# A nanobody against the helical face of a DUF4826 protein

A phenylalanine stood out from one helix of the target, a DUF4826 domain-containing protein, with a glutamate about a turn away on either side. The starting binder, a 114-residue nanobody, lay across this helix and its neighbour. All structures and outcomes described here were predicted, and none rested on a measurement.

Target sequence: MVQELPPMTEEEHATWVRTQFQNANAHLAEHGLLSDRVLTKESRYLAPFVALWRFSIQGMQEQVWVITGDLPNDHIDASVAEKPREALRHFCYRWQLKADKLLANEAAVSQEDHALAQTFIKGAENVFPLTEMEELWVEES

Starting nanobody: QVQLVETGGGLVQPGGSLRLSCTASGFNIRYYFMTWYRQAPGKQRELVAVIGSPSGRTNYTDSVRGRFTISRDNTKNMVYLQMNSLKPEDTAVYYCNVFGGDSWGQGTQVTVSS

Predicted starting complex, target first:
Amino acid sequence: MVQELPPMTEEEHATWVRTQFQNANAHLAEHGLLSDRVLTKESRYLAPFVALWRFSIQGMQEQVWVITGDLPNDHIDASVAEKPREALRHFCYRWQLKADKLLANEAAVSQEDHALAQTFIKGAENVFPLTEMEELWVEES
Amino acid sequence: QVQLVETGGGLVQPGGSLRLSCTASGFNIRYYFMTWYRQAPGKQRELVAVIGSPSGRTNYTDSVRGRFTISRDNTKNMVYLQMNSLKPEDTAVYYCNVFGGDSWGQGTQVTVSS
Repeated sequence: MVQELPPMTEEEHATWVRTQFQNANAHLAEHGLLSDRVLTKESRYLAPFVALWRFSIQGMQEQVWVITGDLPNDHIDASVAEKPREALRHFCYRWQLKADKLLANEAAVSQEDHALAQTFIKGAENVFPLTEMEELWVEES
Repeated sequence: QVQLVETGGGLVQPGGSLRLSCTASGFNIRYYFMTWYRQAPGKQRELVAVIGSPSGRTNYTDSVRGRFTISRDNTKNMVYLQMNSLKPEDTAVYYCNVFGGDSWGQGTQVTVSS
């Protein structure tokens, strides 16, 4: 019998979203960026796995996509992907590229780099099914 | 240098089958989700099928689900698309690529015509 996660309560869901918001802003701050506002209509919250944020950035015209959850935190310039499905697909691609680069010289890959590459591989594997579930993206079309 | 070479296209009658092959060079496909796209005349390129790695999980656009099967052979650095029960609307140039990738080969023409 396959084990299933229990359904989240409304309170647990809200707490999870708040935690992901804090994680997203912490990630941006580590990269010298301060969010201005969340574009909520373009953001997606797939608890407890993935939060995808679209932020405007203080002092900049450019916006960013930020991804948080049970995966590597990351961000890309919003010019790379206009809509949230495109953004999620791009994070999947970006992590494949990062893993490939970390493993490029197989004989010389450190244990630390190998472990980091595995987190990107797992992140891409976890995100991919979400990018291809048509029901999640109906509002974009 | 990244290269993707598609082969196996041709002219086929409705209801027929074709198997497309994609040979990748310049990189190891085992770290990438691999895709087939198609582009009919006057239309935008559309995703047809994708296969993940290492899971091998697949997904298909609705119009081909149940008729097409994507597969991969990481040891040969190859991706395949088995196309069964072909219909005239499947007529297109077919391309393989890395999922989300920006490097395109010449593609292979599939024409389904009575």

Residues are numbered sequentially along each chain, not by an antibody scheme. The target's phenylalanine, Phe128, met binder Phe33, Val50 and Phe99, one from each CDR loop. CDR1 also reached target Gln96 and Asp100, CDR2 hydrogen-bonded to target Glu125, and CDR3 rested on target Arg89 and Tyr93. Each design was made from, and compared with, the best so far, called the working design.

## CDR2 and CDR3 on neighbouring helices

The first design combined proline 54 to leucine in CDR2 with glycine 101 to proline in CDR3. Pro54 had packed against target Ile121 and Glu125, while Gly101 only grazed target Tyr93. The binder with both replacements was predicted to underperform the working design. Leu54 reached target Gln118 and Ile121 and made a backbone hydrogen bond to Glu125, but Pro101 found no stable partner and binder Val98 came away from Tyr93. Proline may have distorted CDR3, though either replacement could have been responsible.

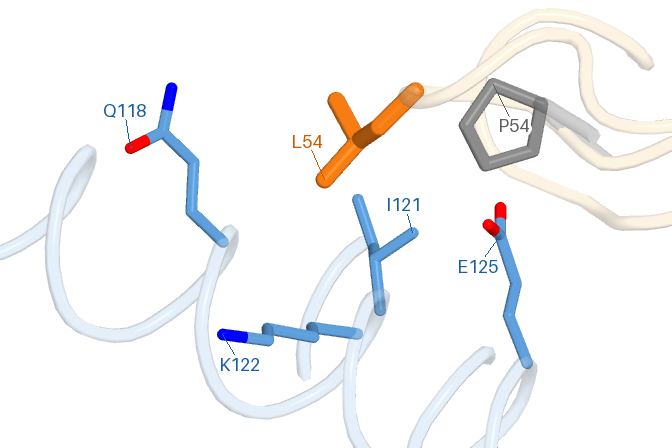
Binder proline 54 to leucine, with the old side chain in gray, the new one in orange, and target Gln118, Ile121, Lys122 and Glu125 in blue. These views use one predicted model apiece and draw its polar contacts as dashes; the discussion ignores those that don't recur across predictions.

Valine 98 to tyrosine changed a CDR3 residue that sat against target Tyr93. Our model estimated that this greatly diminished binding, and it could not place the nanobody reliably. The space that held a valine probably could not take an aromatic ring.

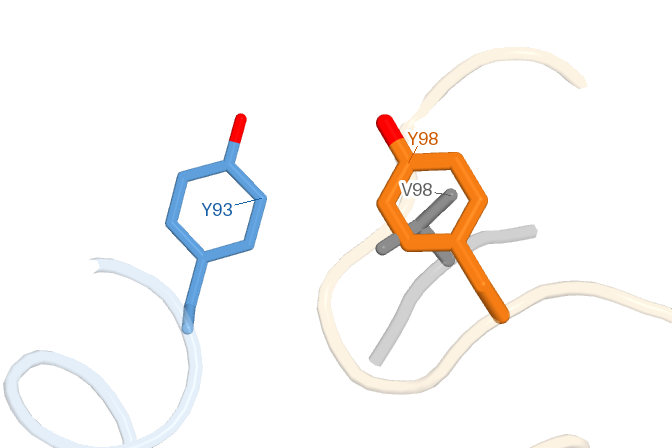
Binder valine 98 to tyrosine, beside target Tyr93.

## CDR1 across both helices

Tyrosine 32 to arginine came together with phenylalanine 33 to tryptophan. Tyr32 had lain against target Gln96 and Asp100, hydrogen-bonding to the latter, and Phe33 had bridged target Gln96, Ala124, Glu125 and Phe128. In prediction, the variant looked like a far worse binder than the working design, and no dependable pose emerged. Losing one ring or enlarging the other could each have spoiled the fit.

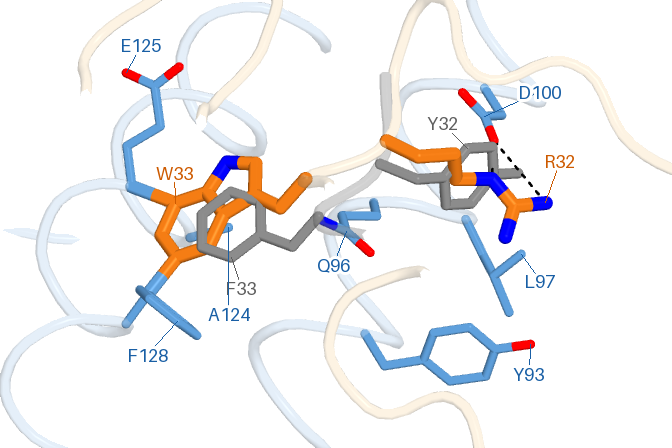
Binder tyrosine 32 to arginine and phenylalanine 33 to tryptophan, among target residues including Gln96, Asp100, Glu125 and Phe128.

## CDR2 at target Glu125

Serine 55 to isoleucine replaced a residue that hydrogen-bonded to target Glu125 through both backbone and side chain. The binder with isoleucine was predicted to fall far short of the working design, and its position on the target was uncertain. A branched hydrocarbon offers a carboxylate no hydrogen bond, and it may also have crowded the loop.

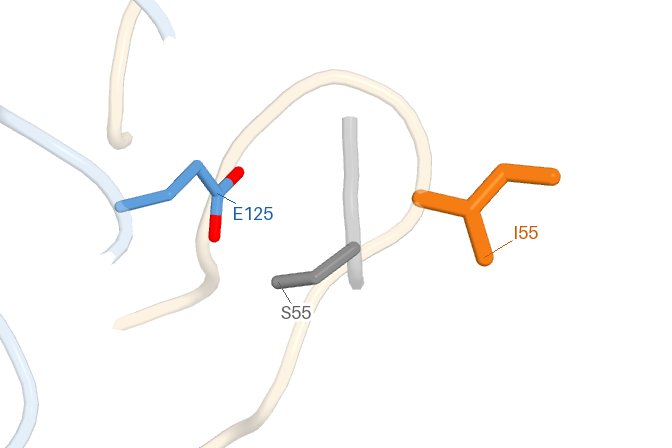
Binder serine 55 to isoleucine, laid onto the earlier design's pose beside target Glu125.

Serine 55 to arginine put a long, positive side chain in place of the same partner of target Glu125. Our model estimated that it diminished binding. Arg55 packed against the glutamate and formed a salt bridge with it, but the serine's hydrogen bonds were gone. Charge pairing on a flexible arm apparently did not make up for that close fit.

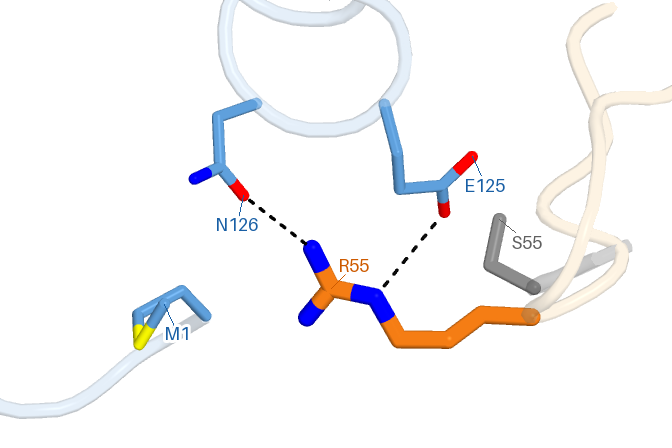
Binder serine 55 to arginine, with target Met1, Glu125 and Asn126.

## CDR3 between target Arg89 and Glu132

Phenylalanine 99 to tyrosine was paired with glycine 100 to alanine. Phe99 had nestled among target Arg89, Cys92, Phe128 and Glu132, and Gly100 had brushed target Tyr93. As modelled, the variant looked like a better binder than the working design, and both replacements were carried forward. Tyr99 kept the ring's packing and added hydrogen bonds to target Arg89, Thr131 and Glu132. Binder Ala100 settled against Arg89, and binder Arg57 gained contact with Phe128. The hydroxyl plausibly suited its polar surroundings, and alanine may have steadied the loop, but their contributions were not separated.

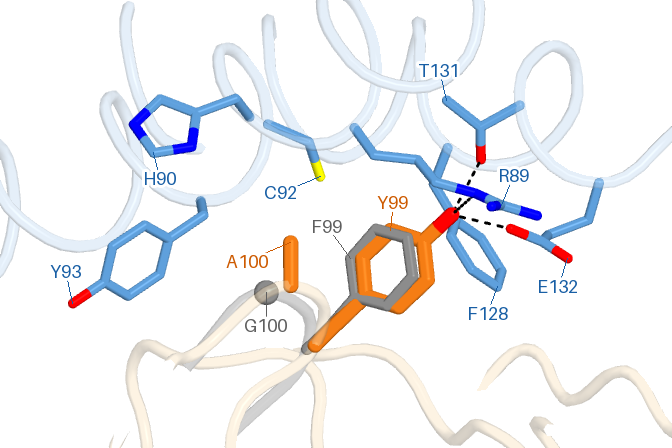
Binder phenylalanine 99 to tyrosine and glycine 100 to alanine, with target residues including Arg89, Phe128, Thr131 and Glu132.

## CDR1 and CDR2 from target Asp100 to Glu125

Serine 53 to arginine lengthened a CDR2 residue that by then touched target Glu125 only lightly. The binder with arginine was predicted to underperform the working design by a wide margin. With no trustworthy pose there were no contacts to explain this, though a lack of room was one possibility.

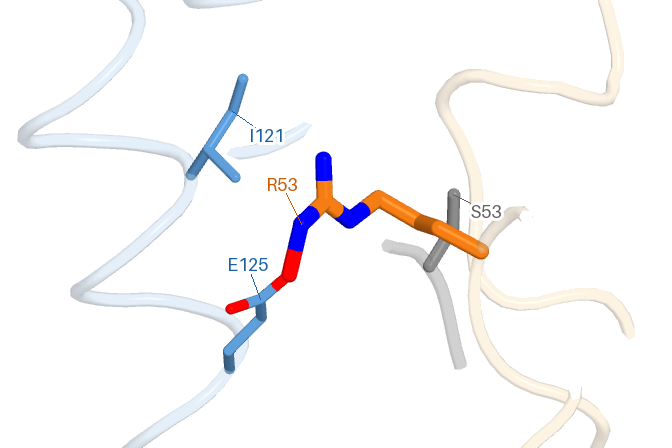
Binder serine 53 to arginine, near target Ile121 and Glu125.

Tyrosine 31 to methionine exchanged a CDR1 ring that lay on target Asp100 and Leu103. Our model estimated that this boosted binding, and it joined the working design. Met31 stayed against Asp100 and reached target Ala99 and Ile121. Its slim, flexible side chain probably fitted a nonpolar patch between the helices that the ring had missed.

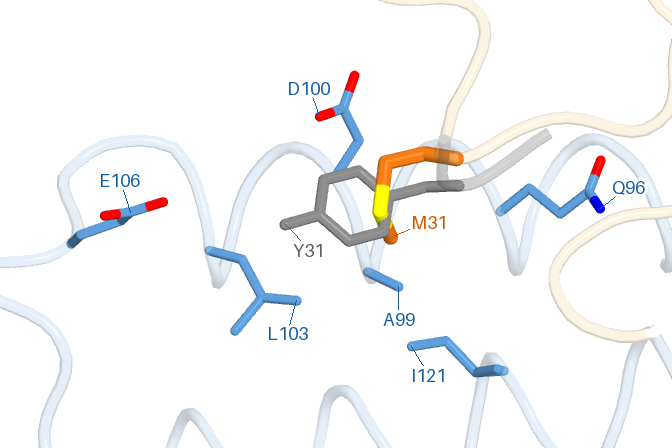
Binder tyrosine 31 to methionine, with target residues including Ala99, Asp100, Leu103 and Ile121.

Tyrosine 32 to tryptophan enlarged the next residue, which then covered target Tyr93, Gln96, Leu97 and Asp100 and hydrogen-bonded to the aspartate. The variant looked, by computation, like a much worse binder than the working design. Trp32 lost Asp100 entirely while keeping the other contacts, and binder Met31 left target Ala99. Tyrosine seemed to supply both a ring of suitable size and a hydroxyl positioned for the aspartate.

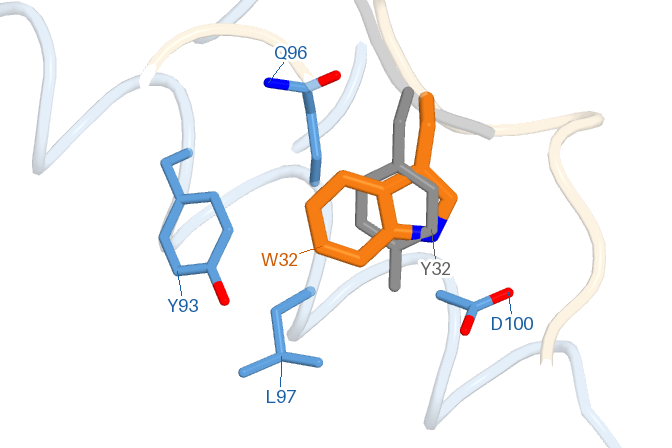
Binder tyrosine 32 to tryptophan, against target Tyr93, Gln96, Leu97 and Asp100.

## The rim at target Ile121, Tyr93 and Pro129

Proline 54 to leucine was tried again, this time with alanine 100 to glycine. The proline had rested on target Ile121 and Glu125, and the alanine on target Arg89. The binder with this pair was predicted to trail the working design badly. Leu54 held only Ile121, Gly100 merely skimmed target Tyr93, and binder Tyr32 and Arg57 lost target Tyr93 and Phe128, respectively. Both replacements allowed more backbone freedom, so either loop may have loosened.

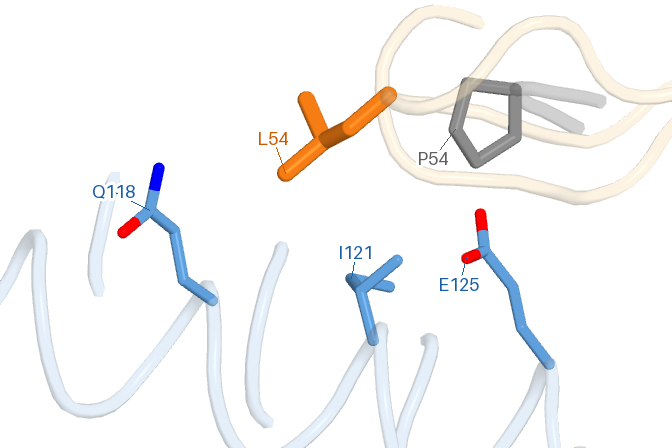
Binder proline 54 to leucine, with target Gln118, Ile121 and Glu125.

Aspartate 102 to isoleucine altered a CDR3 residue with no lasting target contact. Our model estimated that it strengthened binding, and it was kept. Ile102 packed against target Tyr93, suggesting that a nonpolar side chain suited that ring better than a carboxylate. Nearby, binder Val50 gained target Glu132, and binder Ala100 moved from target Arg89 to His90. Binder Tyr99 gave up its hydrogen bonds to Arg89 and target Thr131 but packed against the threonine.

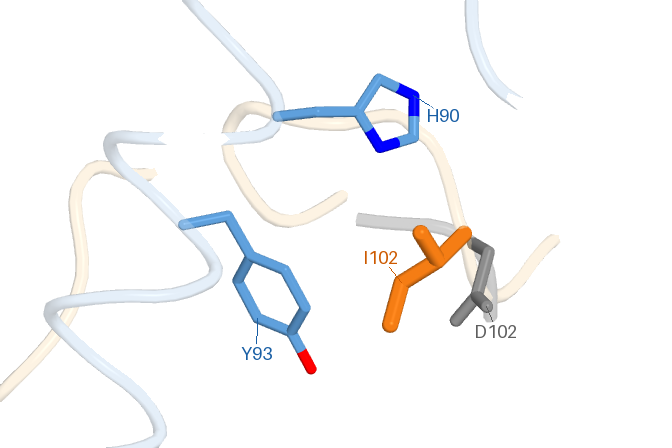
Binder aspartate 102 to isoleucine, beside target His90 and Tyr93.

Arginine 57 to isoleucine shortened a CDR2 side chain that stretched over target Phe128 and Pro129. The modelled variant looked like a far poorer binder than the working design. Ile57 reached only Phe128, and among other shifts binder Asn59 lost a hydrogen bond to target Glu132. Arginine's length, and perhaps its charge near an acidic helix, appeared to matter.

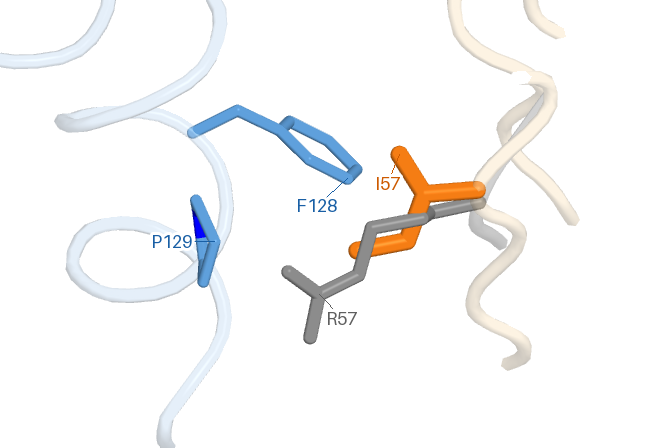
Binder arginine 57 to isoleucine, with target Phe128 and Pro129.

## Around the target's Asp100 and Glu125

Methionine 31 to tyrosine restored the original ring where methionine touched target Ala99, Asp100 and Ile121. The binder with this reversal was predicted to underperform the working design substantially. Tyr31 returned to target Asp100 and Leu103, and CDR2 shed contacts with target Phe128 and Glu132. This supported the inference that reaching between the helices was valuable.

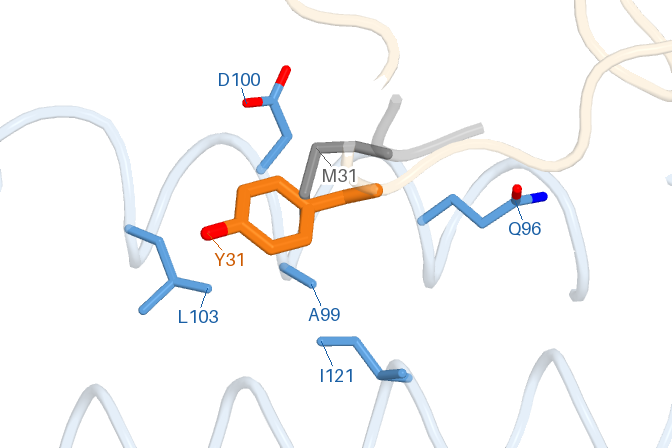
Binder methionine 31 to tyrosine, with target Gln96, Ala99, Asp100, Leu103 and Ile121.

Serine 55 to tyrosine moved the hydroxyl that bonded to target Glu125 onto the end of a ring. Our model estimated that this sharply diminished binding, and it found no convincing placement. Together with the isoleucine and arginine designs, this suggested that the position needed a hydrogen-bond donor close to the backbone.

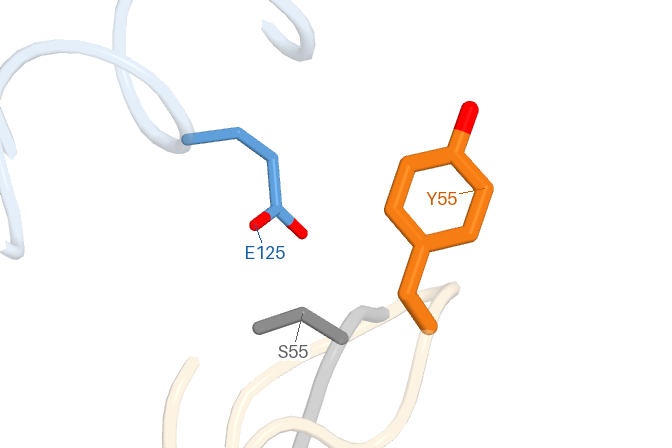
Binder serine 55 to tyrosine, beside target Glu125.

## The rings around target Phe128

Phenylalanine 33 to methionine removed a ring that packed among target Cys92, Gln96, Ala124, Glu125 and Phe128, at a position whose backbone bonded to Gln96. In prediction, the variant looked like a far worse binder than the working design. Met33 kept all those partners, and gains and losses elsewhere were mixed, so the contacts did not explain the drop. A rigid, flat ring may simply have filled the space better.

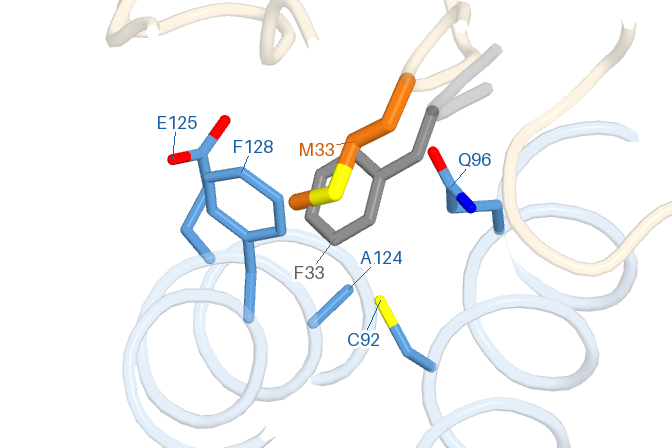
Binder phenylalanine 33 to methionine, among target Cys92, Gln96, Ala124, Glu125 and Phe128.

Tyrosine 99 to leucine replaced the CDR3 ring that touched target Arg89, Cys92, Phe128, Thr131 and Glu132 and hydrogen-bonded to the glutamate. The binder with leucine was expected to bind much more weakly than the working design. Leu99 retained only Arg89, and was probably too short to span the helices as phenylalanine and tyrosine had.

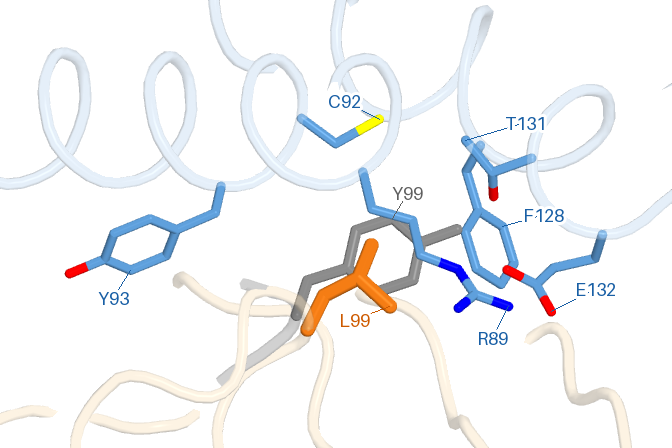
Binder tyrosine 99 to leucine, with target residues including Arg89, Cys92, Phe128 and Glu132.

Phenylalanine 33 to tyrosine added a hydroxyl to the ring enclosed by target Cys92, Gln96, Ala124, Glu125 and Phe128. Our model estimated that it reduced binding. Tyr33 hydrogen-bonded to the backbone of Ala124 and to both backbone and side chain of Glu125. However, it left Cys92, and binder Ser55 lost its backbone bond to Glu125. The new bonds likely did not repay the cost of burying a polar group and disturbing the serine.

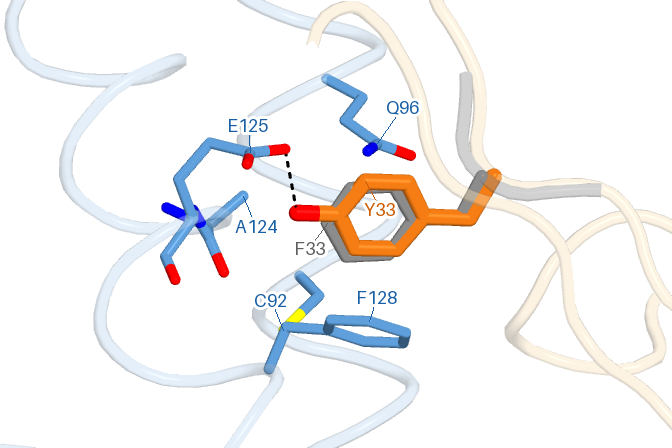
Binder phenylalanine 33 to tyrosine, among target Cys92, Gln96, Ala124, Glu125 and Phe128.

## The flanks at target Glu125 and Tyr93

Serine 53 to tyrosine was combined with isoleucine 102 to tyrosine. Ser53 had made glancing contact with target Gln96 and Glu125, and Ile102 had leaned on target Tyr93. As computed, the variant looked like a much worse binder than the working design. Tyr53 reached target Ile121, but Tyr102 hardly met Tyr93, and binder Tyr32, Phe33 and Val50 lost target Tyr93, Cys92 and Glu132, respectively. Extra bulk at either position may have unseated the centre of the interface.

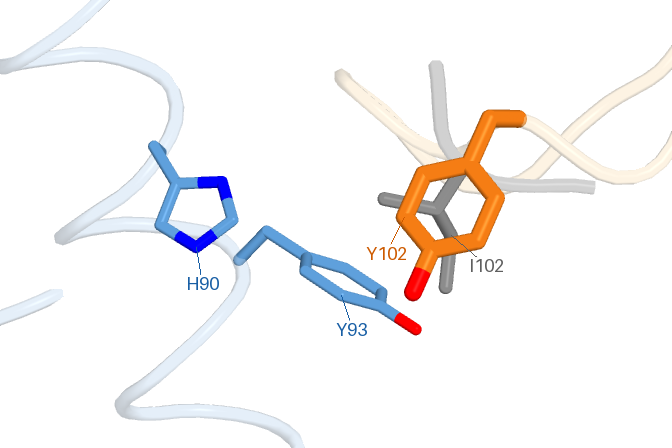
Binder isoleucine 102 to tyrosine, beside target His90 and Tyr93.

## The whole interface

The best design carried tyrosine 31 to methionine, phenylalanine 99 to tyrosine, glycine 100 to alanine and aspartate 102 to isoleucine. It was predicted to bind far better than the starting nanobody, and its interface was modelled with confidence.

Final nanobody: QVQLVETGGGLVQPGGSLRLSCTASGFNIRMYFMTWYRQAPGKQRELVAVIGSPSGRTNYTDSVRGRFTISRDNTKNMVYLQMNSLKPEDTAVYYCNVYAGISWGQGTQVTVSS

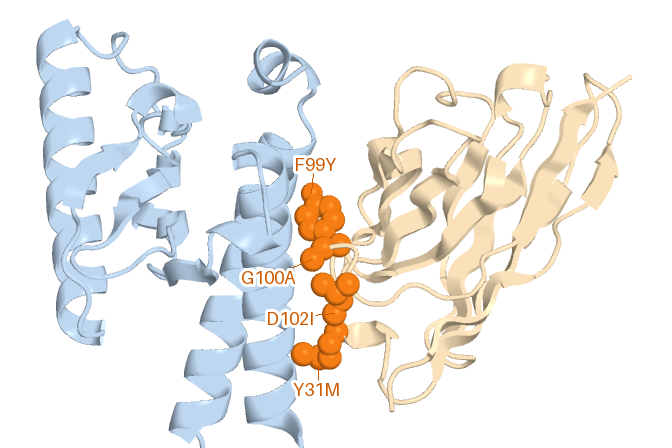
The final complex, with the target in pale blue, the binder in pale orange and the side chains that differ from the start as orange spheres.

The predictions favored a binder built on three aromatic residues: Tyr32 bonded to target Asp100, Phe33 against target Ala124 and Phe128, and Tyr99 reaching from target Arg89 to Glu132. Around them they favored nonpolar side chains of modest size, with Met31 between target Ala99 and Ile121 and Ile102 on target Tyr93. Binder Ala100 fitted this pattern but was never tested alone. In CDR2 they preferred the short, polar Ser55 at target Glu125 and the long Arg57 over target Phe128 and Pro129.

They disfavored bulky side chains at binder positions 53, 55 and 98, a larger ring at 32, a hydroxyl at 33, and loss of the ring at 33 or 99. Leucine at 54 was also suspect, though it appeared only in paired replacements. An added salt bridge or hydrogen bond was not enough by itself: the predicted gains came from designs that extended the interface while keeping its aromatic core and the serine's hold on target Glu125.